Substitutions in a minibinder against a Deinococcus cavernae DUF1801 protein

The surface covered by the binder ran from the target's N-terminal tail and first helix, across a group of strands rich in arginine and lysine, to a loop and the strand at its C-terminus. The target was a DUF1801 domain-containing protein from Deinococcus cavernae, possibly just one domain of it. The 64-residue binder laid two helices across the charged face and paired its two strands with the ends of the target chain.

Target sequence: MLFTQEEVNQRIQTDYEKLLRILPFEIREALKPVINDSEEVKIRFGRPLKIKHHGKWHKYDLVIRQDHLTDFRSRIDHIRDDNRAGIDGTGHRISRIPSADGKGTDGFNIRIARLYLISD

Starting binder: GKKLILLRPYTEEDFKDDLKDHLEIFFDRGGKPEDLPKAIKVFLNWFVKNYVGSDDYIELEVEV

Structure prediction before any mutation:
């Protein structure tokens, strides 16, 4: 199965939109302008939103609240018993962070999948 | 040409930062020192299941 570069580029943007669509509004708006340079999003209760760019974490001016966690969880179809989830049709990986007492959720890591052209 | 979907690797710096956040939130929520071994065990179990042995790419073939 062969894909043109244009088809690859379109898939990249479609996959980004699928992620953005399930994020809470404030987090979506923070990620949207930088998503092409983003490797991972870190969401932790009571901590600033963090987004990884070029191997380095950047703190954003948005402290994560419980309503952010509840909203994001409601948009994820299925979380496995090992705390892994995905977004259908994409390579993005979501990991739910259990609370230290094992009774709840402290946050999420979202690893953003990217398509790279690699030649031998 | 060959094309990969890559997830960036989980680094030592990522691990340290995640552990720090986990423990800080534990104490912020009223965690007690006697429960610290349990809190660390929860973190380690999560790390092993989510980052050890996972596939980080999907191979696609691209017209070049």
């Amino acid at each position: 199965m062969l894909f043109t570069q244009e088809e690859v580029n379109q898939r990249i943007q479609t996959d980004y939109e699928k992620l953005l669509r399930i994020l809470p509004f404030e987090i979506r708006e923070a990620l949207k302008p930088v998503i092409n340079d983003s490797e991972e999003v870190k969401i932790r209760f009571g901590r600033p939103l963090k987004i990884k760019h070029h191997g380095k974490w950047h703190k954003y001016d948005l402290v994560i609240r419980q309503d952010h966690l509840t909203d994001f969880r409601s948009r994820i179809d299925h979380i496995r018993d090992d705390n892994r989830a995905g977004i259908d049709g994409t390579g993005h990986r979501i990991s739910r962070i259990p609370s230290a007492d094992g009774k709840g959720t402290d946050g999420f890591n979202i690893r953003i999948a990217r398509l790279y052209l690699i030649s031998d | 040409g060959k094309k990969l979907i890559l997830l960036r690797p989980y680094t030592e710096e990522d691990f340290k930062d995640d552990l720090k956040d986990h423990l800080e939130i534990f104490f912020d929520r009223g965690g007690k020192p006697e429960d610290l071994p349990k809190a660390i065990k929860v973190f380690l179990n999560w790390f092993v299941k989510n980052y050890v042995g996972s596939d980080d790419y999907i191979e696609l073939e691209v017209e070049v």

All structures and binding effects described here were computed, and none was measured in the laboratory. Each round made one substitution in the current lead, the best design up to that point. Substituted positions always belong to the binder.

Round 1. L7K changed a leucine just past the binder's first strand that lay against target R93, R111 and A113. The variant was predicted to bind less strongly than the starting design, which remained the lead. The lysine left that site for target Y116 and a backbone hydrogen bond with R114, and the strand's pairing shifted. A positive charge was probably unwelcome between two arginines.

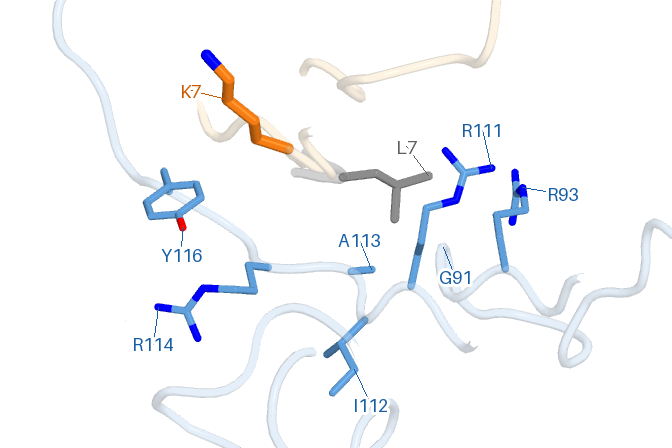
L7K near target R93, R111, A113 and Y116, with the old side chain in gray, the new one in orange and target residues in blue. The close-ups each come from a single predicted structure, whose polar contacts are dashed; the discussion ignores those that don't recur across predictions.

Round 2. R29F replaced an arginine in the first helix that rested on target F45 and formed a salt bridge with D106. Modelled engagement with the target faded, and the substitution was dropped. The phenylalanine could not be placed reliably, so its contacts were unknown. Losing the charge that paired with D106 was a plausible cause.

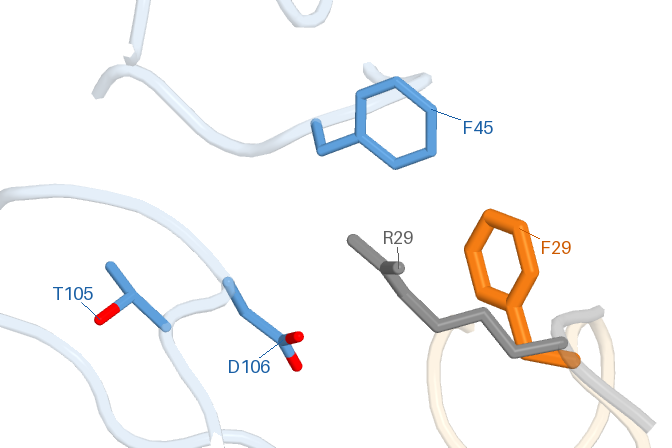
R29F with target F45, T105 and D106.

Round 3. N50W altered an asparagine in the second helix that hydrogen-bonded to target S95 and the backbone of D82. This binder was expected to bind less avidly than the current lead and was set aside. The tryptophan spread over target R84, R93, I94, S95 and R111, but the asparagine's hydrogen bonds disappeared, as did the bond from binder W46 to the target R96 backbone. Broader contact apparently did not repay those polar interactions.

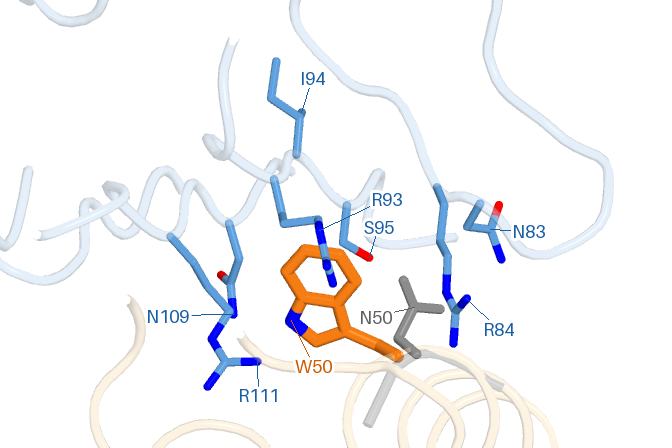
N50W among target R84, R93, I94, S95 and R111.

Round 4. H22Y exchanged a histidine in the first helix that touched only target A100. In the prediction, the variant bound more strongly and became the current lead. The tyrosine kept A100, reached I97 and hydrogen-bonded to the backbone of P98 and A100. Its longer ring and hydroxyl seemed to suit a loop offering both nonpolar surface and free backbone groups, although the binder's first strand also shifted its pairing.

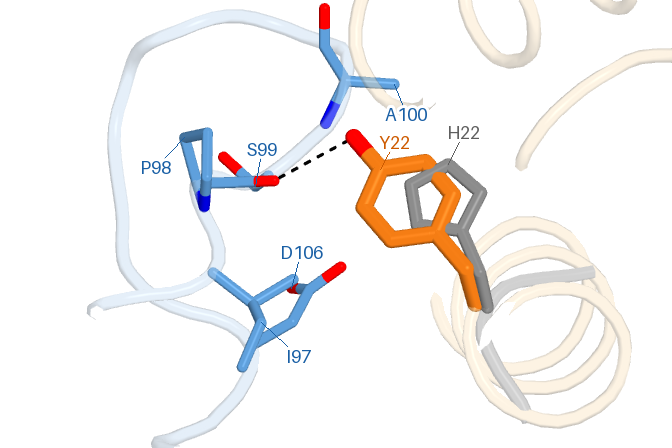
H22Y beside target I97, P98, S99 and A100.

Round 5. Y51W enlarged a tyrosine in the second helix that hydrogen-bonded to target N109 and leaned on R111. Predicted engagement held steady, so the tyrosine stayed. The tryptophan touched both residues without making the hydrogen bond. Either that bond was worth little or the larger ring made up for it.

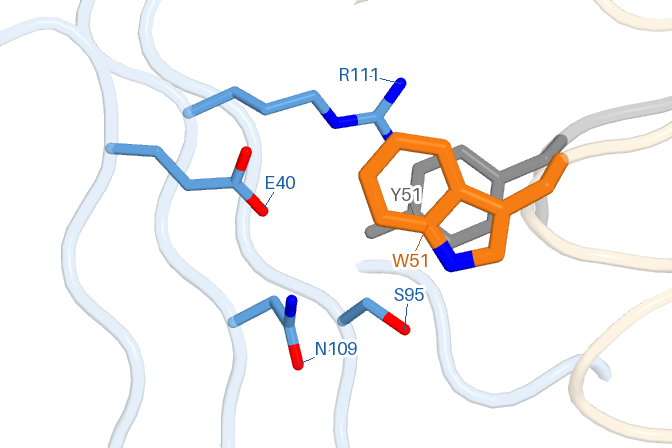
Y51W with target N109 and R111.

Round 6. L6I affected a first-strand leucine that contacted target A113 and L115 and paired through its backbone with R114. The binder was expected to hold the target as avidly as the current lead, and the leucine was retained. Isoleucine preserved the backbone bond and lay against target Y116. Branched hydrophobic residues sit well in strands, which may explain why either served.

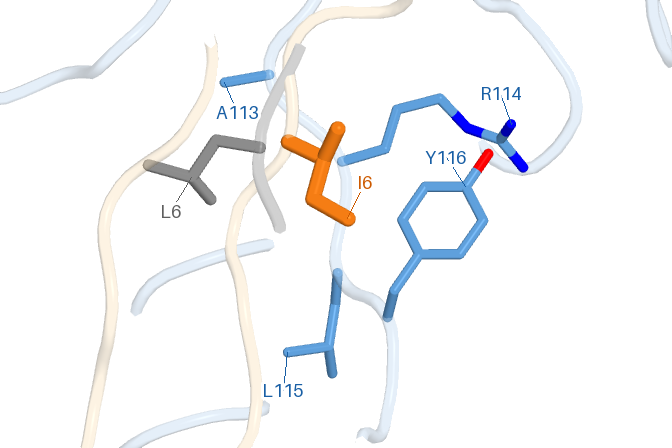
L6I along target A113, R114, L115 and Y116.

Round 7. L7P returned to the loop leucine, which in the current lead touched target R93 and R111. The variant appeared in the model to bind more strongly, and proline was carried forward alongside Y22. It retained both arginine contacts and added A113, while the preceding strand regained its original backbone bond from binder K2 to target I118. Proline may have steadied the strand's exit while presenting an uncharged surface to the arginines.

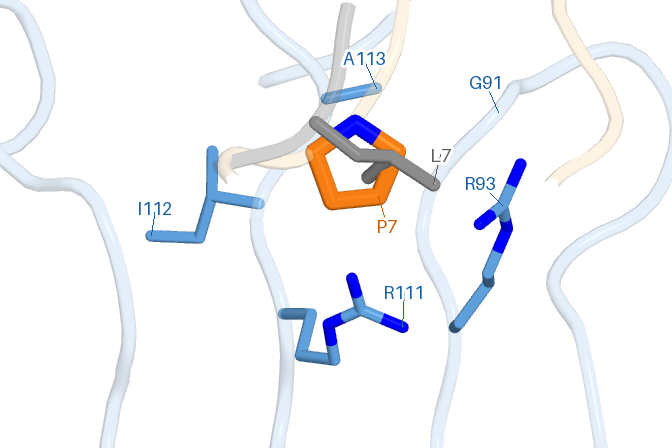
L7P against target R93, R111 and A113.

Round 8. K3A trimmed a first-strand lysine that hydrogen-bonded to target Q5 and lay across L115 and L117. Predicted engagement intensified greatly, making K3A/L7P/H22Y the current lead. The alanine simply touched V8 on the target's first helix, and a distant salt bridge between binder D14 and target K52 was lost. The contacts alone did not explain so large a gain, but a methyl group may have fitted this hydrophobic corner better than a long, charged chain.

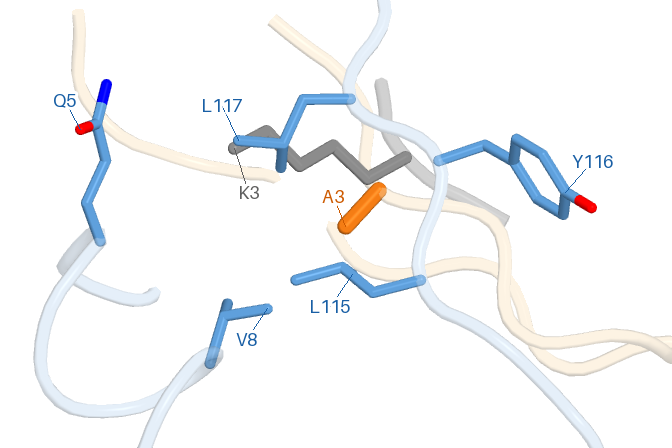
K3A amid target Q5, V8, L115 and L117.

Round 9. D18K reversed the charge of a first-helix aspartate that formed salt bridges with target K42 and R44 and a hydrogen bond with N109. This binder was expected to bind less avidly than the current lead and was not kept. The lysine found target E40 instead. That pairing evidently could not replace the aspartate's network, and the new charge probably sat poorly near K42 and R44.

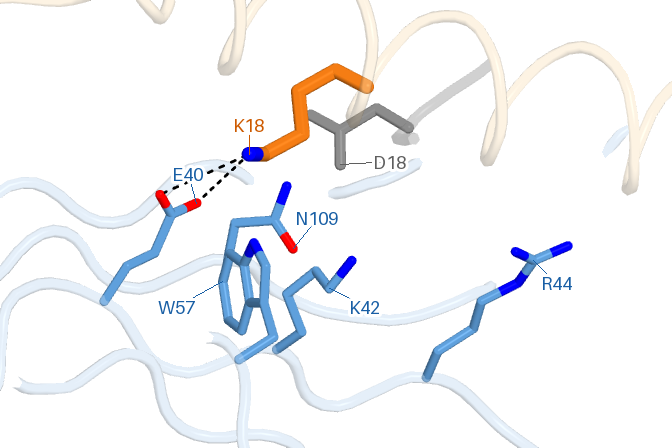
D18K with target E40, K42, R44 and N109.

Round 10. V42E put an acid in place of a second-helix valine that touched target A100. The model suggested weaker binding, and the valine stayed. The glutamate made no lasting contact with the target, and binder D18 lost its links to target R44 and N109. Although much of the target face was basic, this spot seemed to favor a nonpolar group.

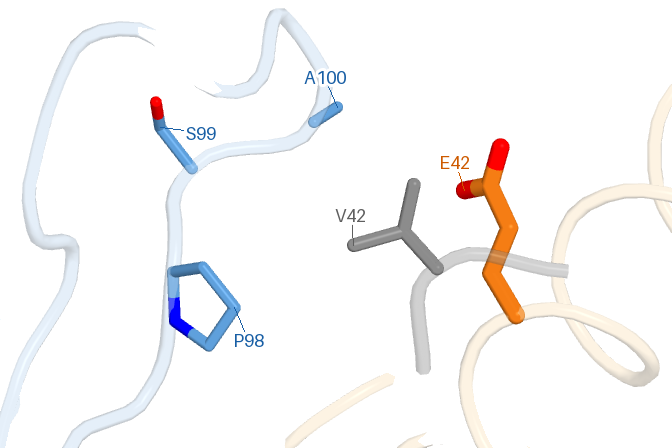
V42E near target P98, S99 and A100.

Round 11. E63D shortened a glutamate near the binder's C-terminus that touched target L2, F3 and T4 and shared a backbone hydrogen bond with F3. Computed engagement remained steady, and the lead was unchanged. The aspartate kept the backbone bond and the L2 contact. The main chain probably mattered more here than the reach of the side chain.

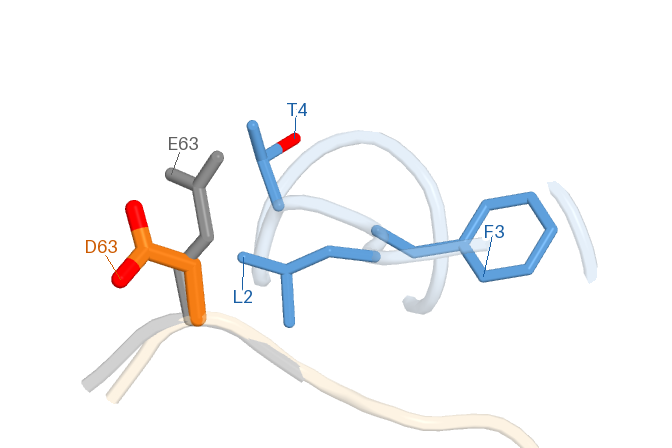
E63D beside target L2, F3 and T4.

Round 12. P7K replaced the proline nestled against target R93, R111 and A113. The binder was expected to bind far less avidly than the current lead, so the proline remained. The lysine had no persistent partner, and neighboring binder R8 lost its salt bridge with target E39. As in round 1, lysine failed to occupy the site, consistent with repulsion by the arginines.

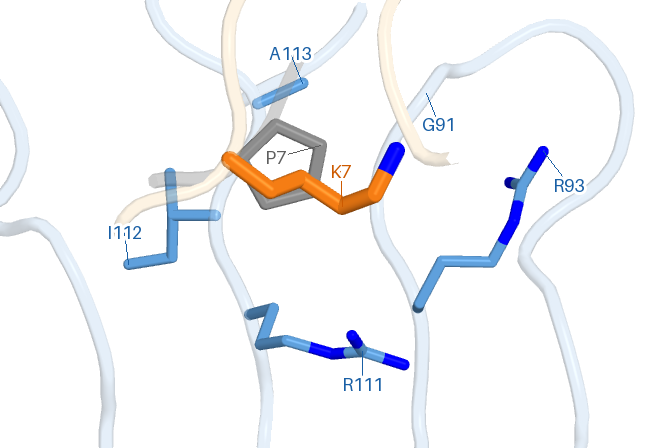
P7K near target R93, R111 and A113.

Round 13. Y22H restored histidine where tyrosine touched target I97 and A100 and bonded to the backbone of P98 and A100. Predicted binding was much weaker, and the reversion was discarded. Histidine again reached only A100, and binder Y51 lost its hydrogen bond to target N109. This mirrored round 4 and supported the idea that the tyrosine's grip on the loop mattered.

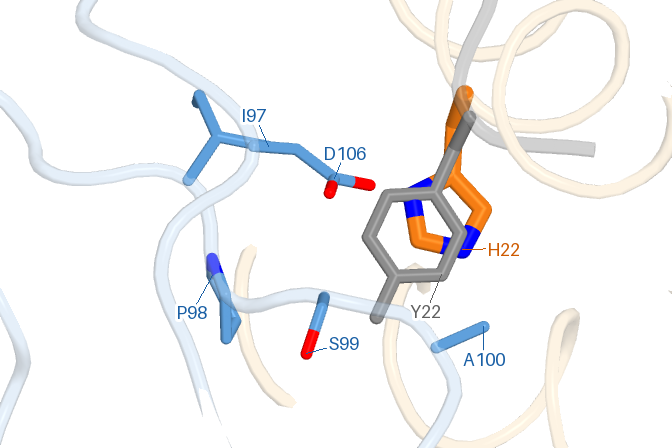
Y22H beside target I97, P98 and A100.

Round 14. Y57G removed the side chain of a loop tyrosine that only grazed target R93. Modelled engagement stayed about level, and the substitution was not adopted. Glycine was equally marginal, while binder P7, D55 and D56 lost contacts with R93. Neither the ring nor those particular contacts appeared essential.

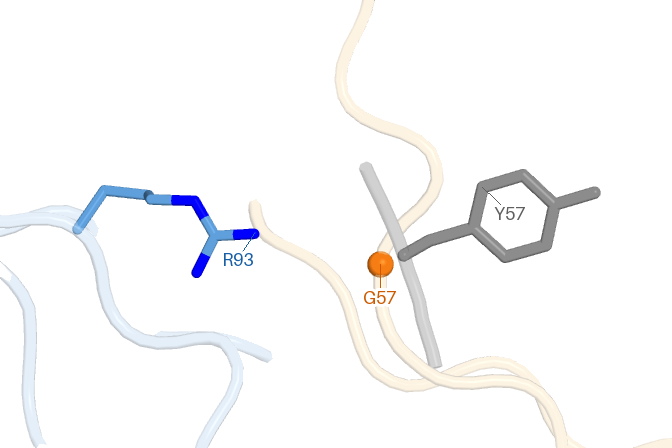
Y57G near target R93.

Round 15. Y22R placed arginine at the tyrosine that gripped the target loop from I97 to A100. This binder was expected to bind less avidly than the current lead, which kept its tyrosine. Arginine retained I97 and the hydrogen bond to the P98 backbone but lost A100 altogether. Arginine and histidine thus each reproduced only part of the tyrosine's interactions, probably why both fell short.

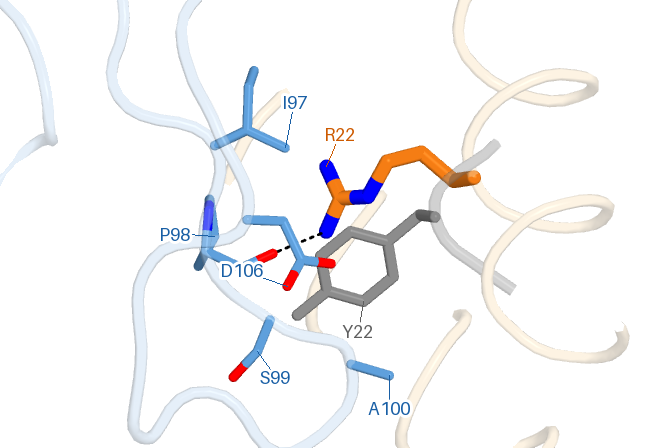
Y22R with target I97, P98 and A100.

Round 16. I25W enlarged a first-helix isoleucine seated against target R44 and D106. The prediction was for much weaker binding, and the isoleucine stayed. The tryptophan touched target R47 and D106 and hydrogen-bonded to the F45 backbone, but it left R44. Binder D18 also lost its bonds to target R44 and N109. The ring was probably too bulky to let the helix sit as before.

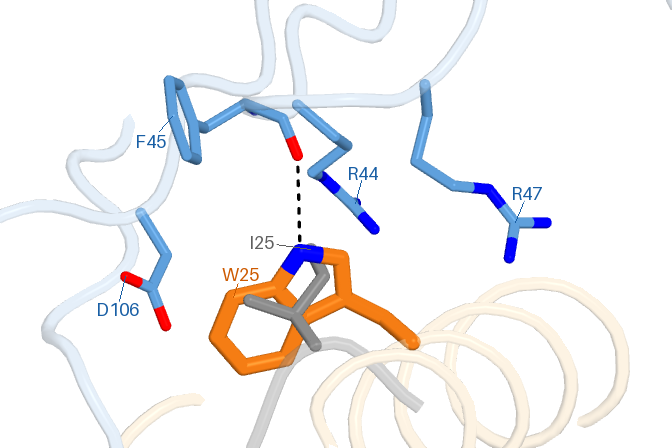
I25W among target R44, F45, R47 and D106.

Round 17. P7L put the original leucine back where proline contacted target R93, R111 and A113. Predicted engagement was essentially unchanged, and proline was kept. Leucine touched the same residues. The advantage of proline in round 7 therefore did not recur with A3 present, suggesting that it depended on context. The more consistent lesson was that either nonpolar residue outperformed lysine.

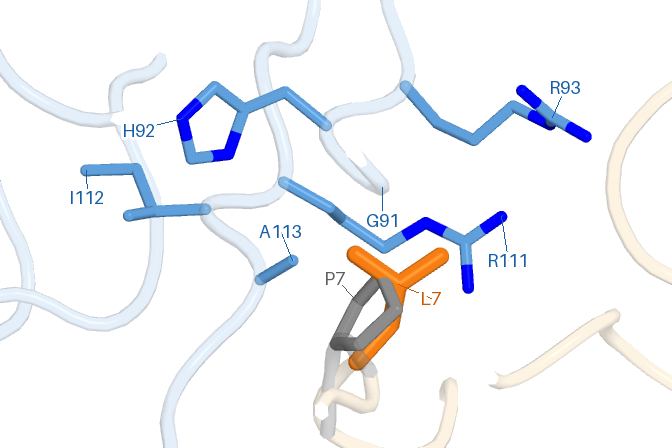
P7L against target R93, R111 and A113.

Round 18. L60S changed a leucine in the binder's second strand that lay against target F3. The binder was expected to bind less avidly than the current lead and was passed over. Serine merely brushed target R11, and binder E63 lost contact with target L2 and T4. A small polar group probably could not cover the phenylalanine, loosening the hold on the target's tail.

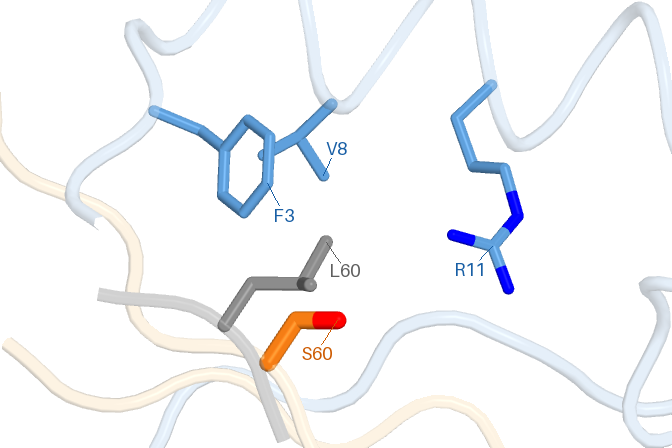
L60S with target F3, V8 and R11.

Round 19. E61D shortened a second-strand glutamate that touched target L2 and paired through its backbone with F3. In the model, the variant bound about as strongly as the current lead, and the glutamate was retained. Aspartate preserved both interactions, so side-chain length seemed unimportant here, as at position 63.

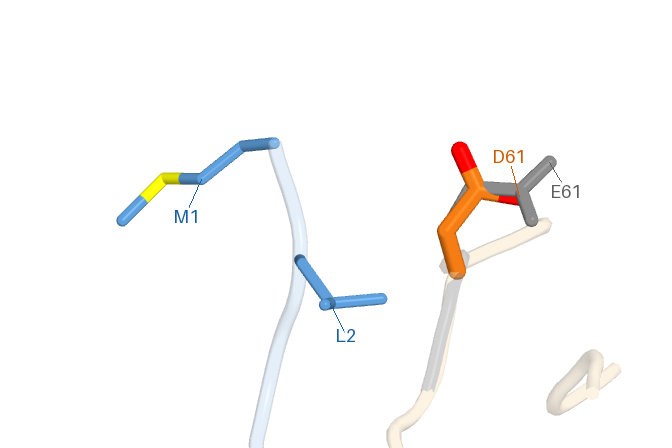
E61D beside target M1 and L2.

The best design overall was K3A/L7P/H22Y. It was predicted to bind far more strongly than the starting design, and its interface was modelled with confidence.

Final binder: GKALILPRPYTEEDFKDDLKDYLEIFFDRGGKPEDLPKAIKVFLNWFVKNYVGSDDYIELEVEV

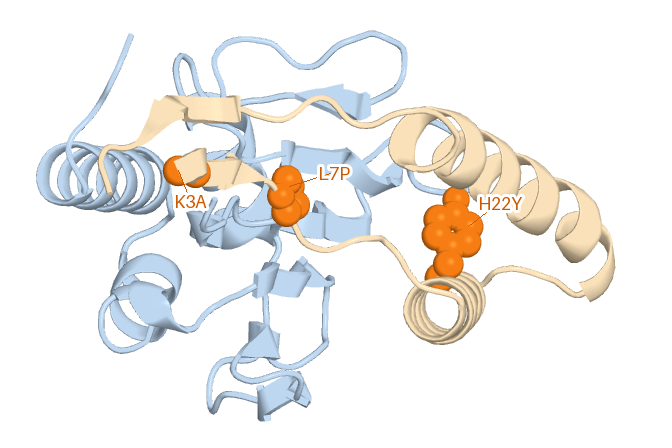
The final complex, with the target in pale blue, the binder in pale orange and the side chains that differ from the start as orange spheres.

For this target, the predictions favored a binder that paired backbones with both ends of the chain, at target F3 and from R114 to I118, and placed nonpolar groups beside those pairings. That meant a small alanine at binder position 3 against target V8, leucine at 60 against F3, and proline or leucine at 7 against R93, R111 and A113. At the target's I97 to A100 loop, they favored tyrosine at binder 22, supplying both a ring and hydrogen bonds, with a nonpolar valine at 42.

Across the charged face, the predictions favored aspartate at binder 18 for target K42 and R44, a compact isoleucine at 25, arginine at 29 for target D106, and asparagine at 50 for target S95 and the D82 backbone. Binder positions 6, 51, 57, 61 and 63 tolerated the substitutions tried. The choices to avoid, by the same predictions, were lysine at 3, 7 or 18, histidine or arginine at 22, glutamate at 42, serine at 60, and bulky aromatic rings at 25, 29 or 50.